The binder covers a patch of helices, strands and loops on bacterial NADH-quinone oxidoreductase subunit F, where hydrophobic side chains lie among charged ones.

Target sequence: MAGSVGSVGRDEMIDSLFGTIKVQYLVKCDPAKTGLAWSVFLAQSDLLPAVKLLYRANYFLEDLTAIDAKEGYLAVYHFDHIDSPGRVALRVLTSHEAPELPSIASVYQGAEWHERETTDFYGITFTGNPNPVPLLLAPDMTEHPLQKTEAQRAFLWDLFPPAEPLRAAADFTLLTPAAKLAETGEA

Starting minibinder, 68 residues: GYYFYKYLTKEEKIKVLDYQLKFFLKTMPKDPEKIQIHKDLIEQARKAVEEGDVKRFYELYRKIKNIH

In silico complex, binder last:
């Protein structure tokens, strides 16, 4: 694989940028089909390192969302680049039982608001958020309206189409159907 | 952000609007004009959801959050 000679944007491919990060799963996507150039799964401990690399490479934070799946809450951070458009999704799982993730507000100040909104909708705590107060302070608003019942939750492998990753950790099984795992005897 | 709301289902967008209306009714000063403006914007946002107009939904949602 050879890059073209030219502008700054060509040197910011996510595979190269995350060379020092142990990603769980990294896929180059077709933006025309998915709206993404890259999809990346990370362990929680790799989130801040990855976000710092994006910041230094002139990516801006577009959005934070989450999916309430069978495996837990999957936080999805969207980043893009002004000079070389190519949206990146960083995906980080946290449990339903102790839904915590490190805050990225120390790197992207705009994340403070996105994180607080995500807490309101799903109940995820962002450790280190500089303003950890709910956006809504009404005493009787104890529900998180985007949480699903168990019957409403899907497995992550149902939500993400099959893909050929550029990198995948050997122990990453979130996108492997349970029947395939049983076939290999790894149950 | 705009992309957060792009990925919500129609049902989830309605839940977000209901959540915002519930918050507004419990916290807003009792100003009939502001109450009516908020309700009008909520109605327009619900129409944007039904039409699948994510950009308009996002624009309206931001206006809703800016009412004091």

All structures and binding effects here are computed predictions, not laboratory measurements. Each variant makes swaps in the baseline, the best binder so far, and is compared with it.

## Variant 1: Y19F

Which way does predicted affinity move with Y19F?

Result: Essentially nowhere, so the baseline stays. In binder helix 2, Tyr19 rests against target Phe121, Leu136, Met141 and Pro145. Phenylalanine keeps all but Phe121. The binder shifts, and new contacts from its Phe4 and Lys26 may compensate.

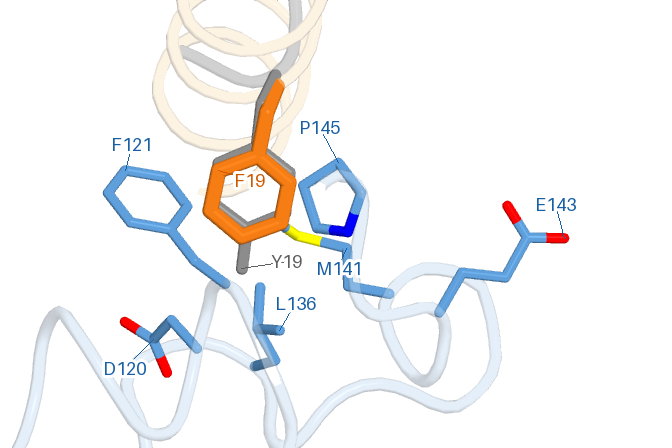
Y19F near target Phe121, Leu136 and Met141, with the old side chain gray, the new one orange and target residues blue. Only one of the repeated predictions is pictured each time, with dashes for its possible hydrogen bonds; a bond that most other predictions lack is treated as absent in the text.

## Variant 2: E12Q

Would ordering E12Q be expected to give a better binder?

Result: No, a worse one. Glu12, in binder helix 2, lies against target Leu146. With glutamine, no reliable binding position emerges. The two side chains are similar in size, suggesting that the negative charge matters.

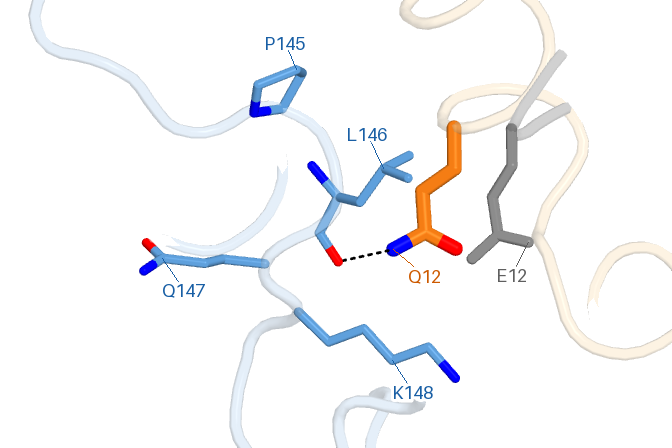
E12Q near target Leu146 and Lys148.

## Variant 3: V16F

Is binding predicted to be better or worse after V16F?

Result: Worse. Val16, in binder helix 2, nestles against target Phe121 and Leu146. The variant cannot be placed with confidence, perhaps because an aromatic ring is too bulky for this spot.

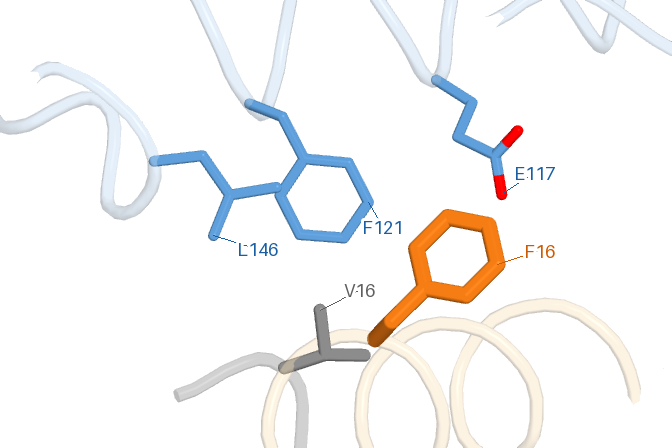
V16F near target Phe121 and Leu146.

## Variant 4: K65Q

Does the K65Q variant hold the target as well as before in the model?

Result: Yes, about as well; the baseline is unchanged. Lys65, in binder helix 4, forms a salt bridge with target Glu117, whereas glutamine touches target Trp113. In the shifted pose, binder Phe4 also reaches target Tyr122 and Leu146, possibly offsetting the lost charge pair.

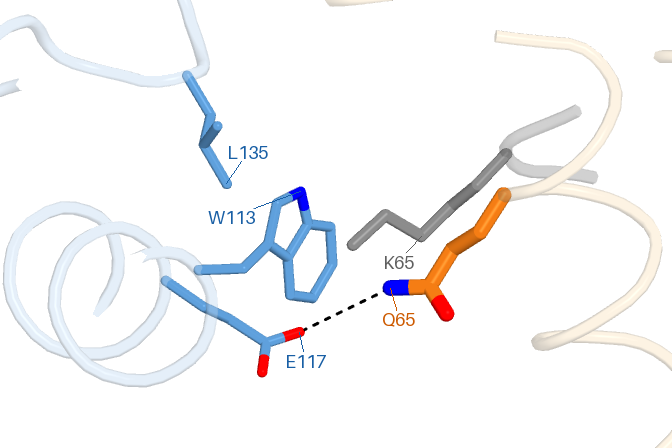
K65Q near target Trp113 and Glu117.

## Variant 5: E12R

Is predicted binding impaired by E12R?

Result: Yes, it is impaired. A long, positive side chain replaces the binder glutamate beside target Leu146, and the pose becomes uncertain. Repulsion from nearby target Lys148 may contribute.

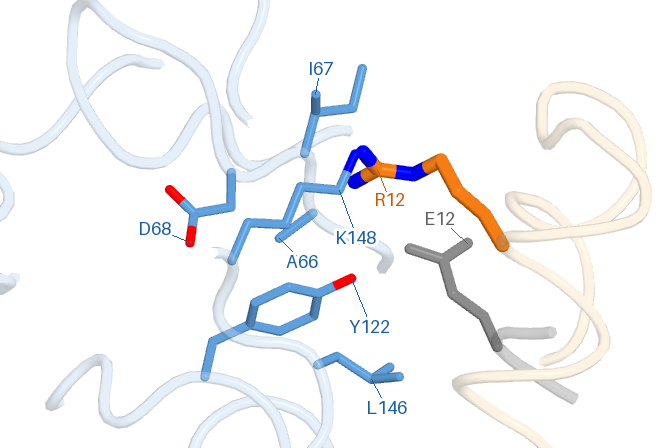
E12R, overlaid on the baseline pose, near target Leu146 and Lys148.

## Variant 6: G1Q, F23Y, I64A

Where does computed affinity go with G1Q, F23Y and I64A?

Result: It stays about level, and the swaps are not kept. Binder Phe23, in helix 2, touches target Leu136, while tyrosine finds no lasting partner. Binder Tyr19, however, gains contact with target Asp120. The binder's first residue only grazes the target either way, and its position 64, in helix 4, remains unengaged.

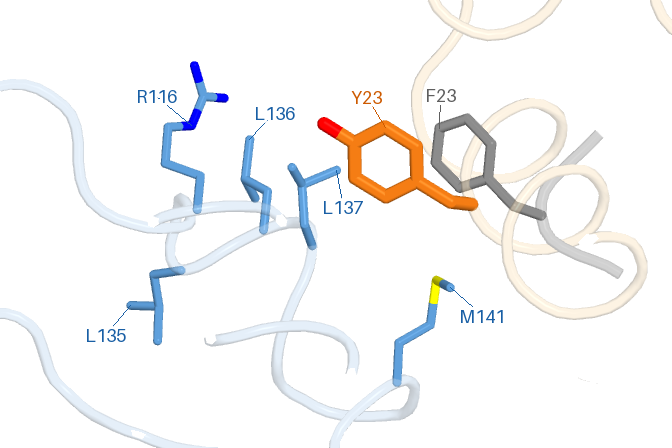
F23Y near target Leu135 and Leu136.

## Variant 7: E12K

Would choosing E12K give a better predicted binder?

Result: No, a worse one. Lysine replaces binder Glu12 beside target Leu146, and again no dependable pose results. Both neutral and positive replacements lose ground, pointing to a preference for an acidic residue.

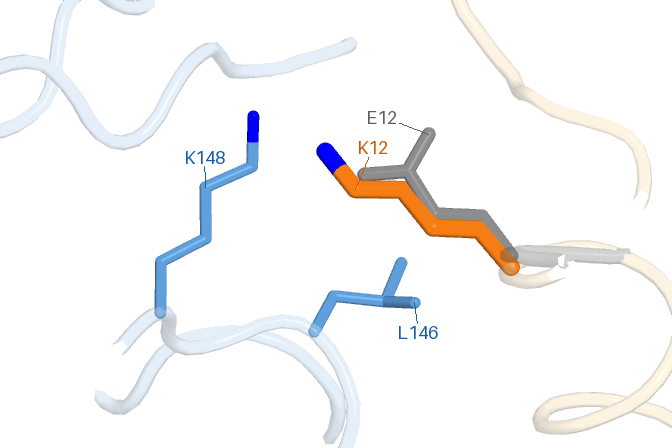
E12K, overlaid on the baseline pose, near target Leu146 and Lys148.

## Variant 8: F23L

Would the modelled binder bind better or worse after F23L?

Result: Far better, and this becomes the baseline. Where binder Phe23 meets only target Leu136, leucine also reaches Trp113 and Leu135. Binder Tyr19 gives up target Pro145 but gains a hydrogen bond to target Asp120, and binder Lys22 settles against target Leu136. The smaller, branched side chain probably fits this hydrophobic patch better than a flat ring.

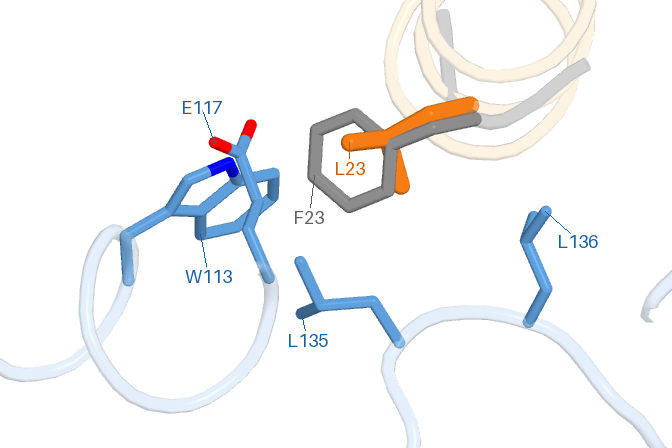
F23L, with the old binder overlaid on the new pose, near target Trp113, Leu135 and Leu136.

## Variant 9: Y58A

Is the Y58A variant expected to hold on as well as the baseline?

Result: Yes, and even better, so Y58A is carried forward. Tyr58, in binder helix 4, only brushes target Asp63, and alanine makes no stable contact. Elsewhere, binder Phe4 leaves target Ile67 and, with binder Leu8, meets target Leu146. Binder Tyr2 replaces Tyr3 against target Thr34. Removing the ring may let the binder resettle, though the local contacts do not explain the gain.

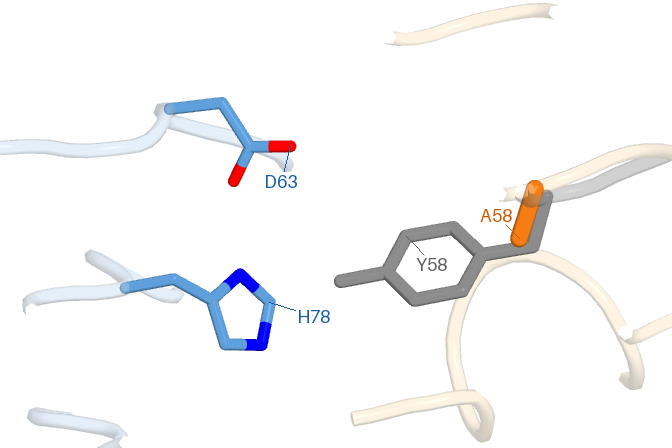
Y58A near target Asp63 and His78.

## Variant 10: F4P, F24A, T27Y

Do F4P, F24A and T27Y impair modelled binding?

Result: Not at all; it improves, and all three join the baseline. In binder helix 1, Phe4 contacts target Thr65, Ala66 and Leu146; proline instead sits on Thr65, Ile67 and Val76. In helix 2, Tyr27 replaces an unengaged threonine, leaning on target Trp113 and Leu135 and hydrogen bonding to the latter's backbone. Binder position 24 has no steady partner either way, while binder Tyr2, Tyr5 and Asn66 gain hydrogen bonds. No single swap can take the credit.

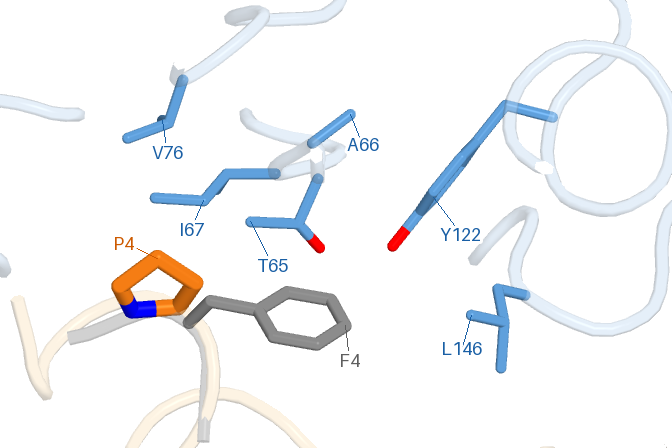
F4P near target Thr65, Ile67 and Val76.

## Variant 11: Y2E, Y19L, R62E

In which direction do Y2E, Y19L and R62E move predicted affinity?

Result: Sharply downward. The pose shifts, and binder Leu19 lacks tyrosine's hydrogen bond to target Asp120 and its contacts with Glu117 and Leu136. In binder helix 4, Glu62 loses arginine's salt bridge to target Asp63. In helix 1, Glu2 gains hydrogen bonds to target His78 and Arg87, apparently too little to offset the combined losses.

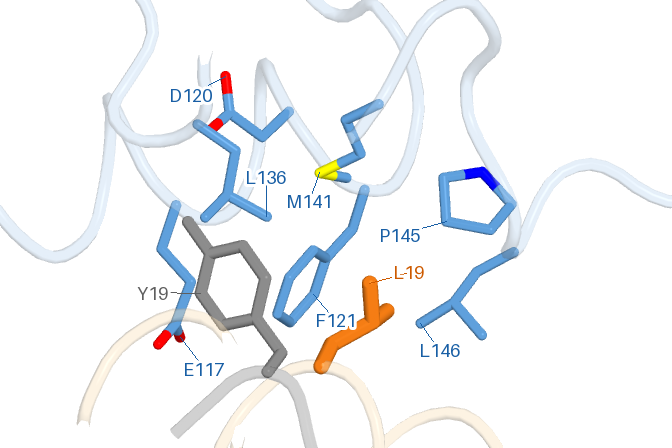
Y19L near target Asp120, Phe121 and Met141.

## Variant 12: E12Q, K26M, N66A

Would ordering E12Q, K26M and N66A together give a better predicted binder?

Result: No, a worse one. Binder Gln12 stays on target Leu146 but trades the salt bridge with target Lys148 for hydrogen bonds. Met26, in binder helix 2, touches target Leu136 but loses lysine's hydrogen bond to the Leu135 backbone. Ala66, in binder helix 4, drops hydrogen bonds to target Glu62 and His114. Any of these losses could contribute.

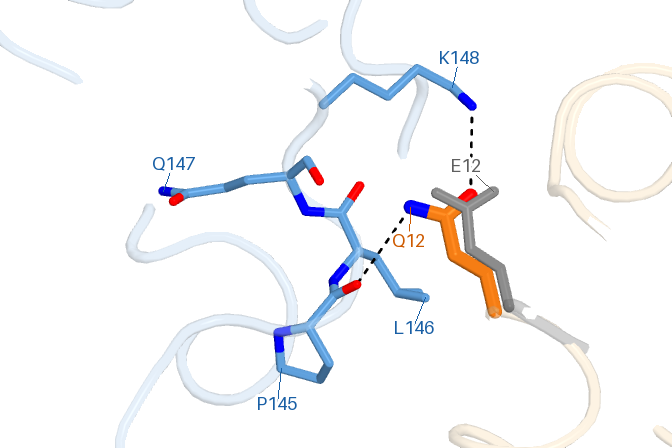
E12Q beside target Pro145, Leu146 and Lys148.

## Variant 13: L8K

Is computed binding better or worse after L8K?

Result: Far worse. Leu8, in a binder loop, presses against target Leu146, whereas lysine merely skims Ala66, Tyr122 and Leu146. Binder Gly1 and Tyr2 also lose contacts. This largely hydrophobic spot probably accommodates a charge poorly.

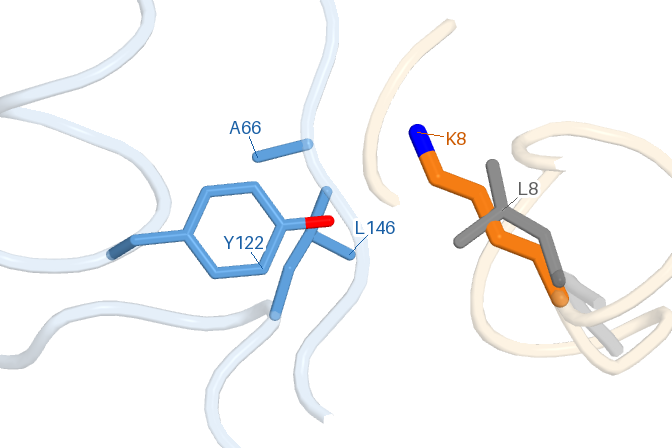
L8K near target Ala66, Tyr122 and Leu146.

## Variant 14: Y5R, Y7W, R62W

With Y5R, Y7W and R62W, is the binder predicted to hold on as well as before?

Result: No, much less well. In binder helix 1, Arg5 loses tyrosine's hydrogen bond to target Asp63. Binder Tyr7 lies among target Ile67, Lys148 and Leu159, hydrogen bonding to the Asp68 and Ala154 backbones; tryptophan ends up by target Leu135 and Pro139 instead. Binder Trp62 exchanges the salt bridge to target Asp63 for contacts around Phe121 and Leu146. Losing several polar anchors together plausibly explains the altered pose.

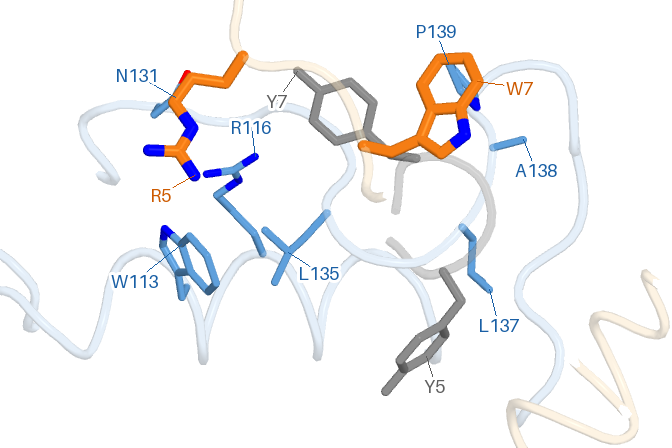
Y7W and Y5R, with the old binder overlaid on the new pose, shown with target Trp113, Leu135 and Pro139.

## Variant 15: K22I, L23Y, R62Y

Is predicted binding impaired by K22I, L23Y and R62Y?

Result: Yes, severely. In the baseline, binder Lys22 hydrogen bonds to the target Asp140 backbone, Leu23 fits against target Trp113, Leu135 and Leu136, and Arg62 pairs with target Asp63. The variant has no trustworthy pose, so crowding at position 23 and lost polar contacts are only possible causes.

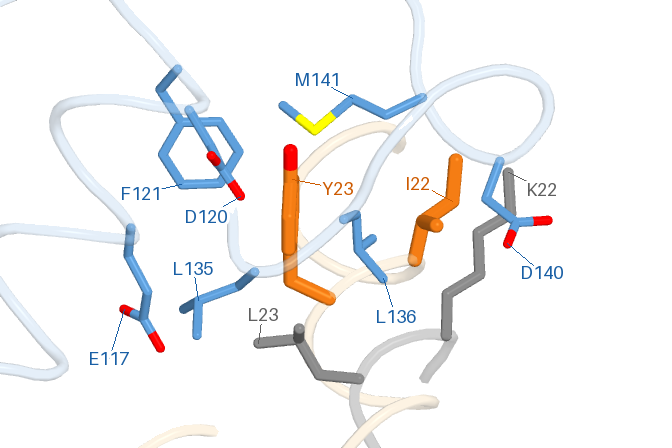
L23Y and K22I, overlaid on the baseline pose, near target Leu135, Leu136 and Asp140.

## Variant 16: Y7A, K22L, Y27V

Which way does modelled affinity move with Y7A, K22L and Y27V?

Result: Steeply downward. Binder Tyr7, Lys22 and Tyr27 all hydrogen bond to the target backbone, which none of the new side chains can do. Two large packing surfaces also disappear. These losses are likely causes, but the variant's placement is too uncertain to show new contacts.

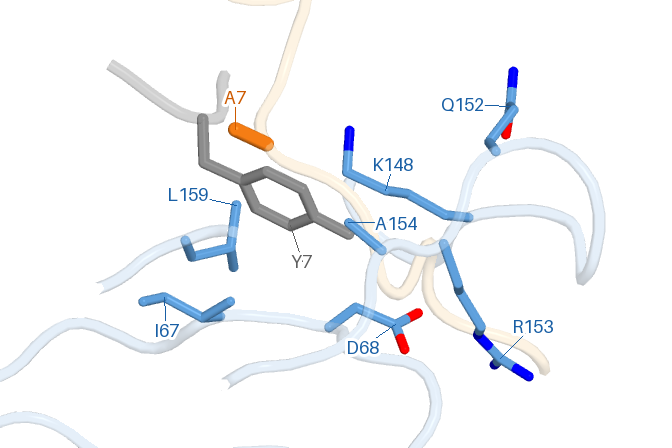
Y7A, overlaid on the baseline pose, near target Ile67, Asp68 and Ala154.

## The best design and what the target favors

Variant 10 ranks highest, with predicted binding far better than the start. It carries F4P, F23L, F24A, T27Y and Y58A.

Final sequence: GYYPYKYLTKEEKIKVLDYQLKLALKYMPKDPEKIQIHKDLIEQARKAVEEGDVKRFAELYRKIKNIH

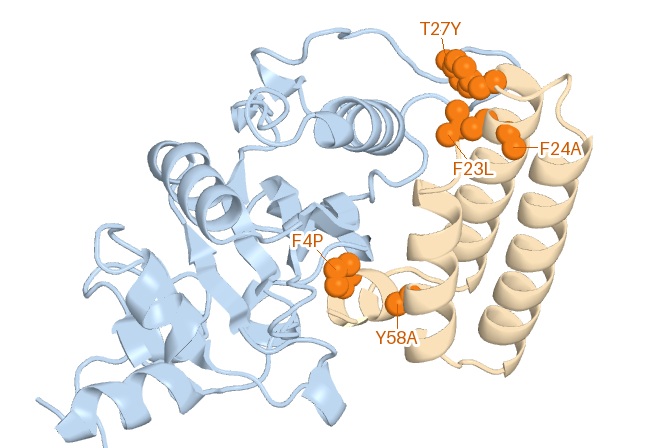
The final complex, with the target pale blue, the binder pale orange and side chains that differ from the start as orange spheres.

The predictions favor modestly sized hydrophobic side chains at the heart of the interface: binder Leu23 against target Trp113, Leu135 and Leu136, Val16 against target Phe121 and Leu146, and Leu8 against target Leu146. They also favor an acidic binder residue at position 12, near target Lys148, and alanine over tyrosine at 58. Single swaps support each of these choices.

Other preferences rest on grouped swaps and are less certain. Binder Tyr7 and Tyr27 combine packing with hydrogen bonds to the target backbone, Pro4 sits on the target's strands, and Tyr5, Lys22, Lys26, Arg62 and Asn66 supply polar links. Binder Tyr19 bonds to target Asp120, although phenylalanine serves about as well in the starting design.

The predictions argue against aromatic rings at binder positions 16 and 23, lysine at 8, a neutral or positive residue at 12, and removing several polar anchors at once.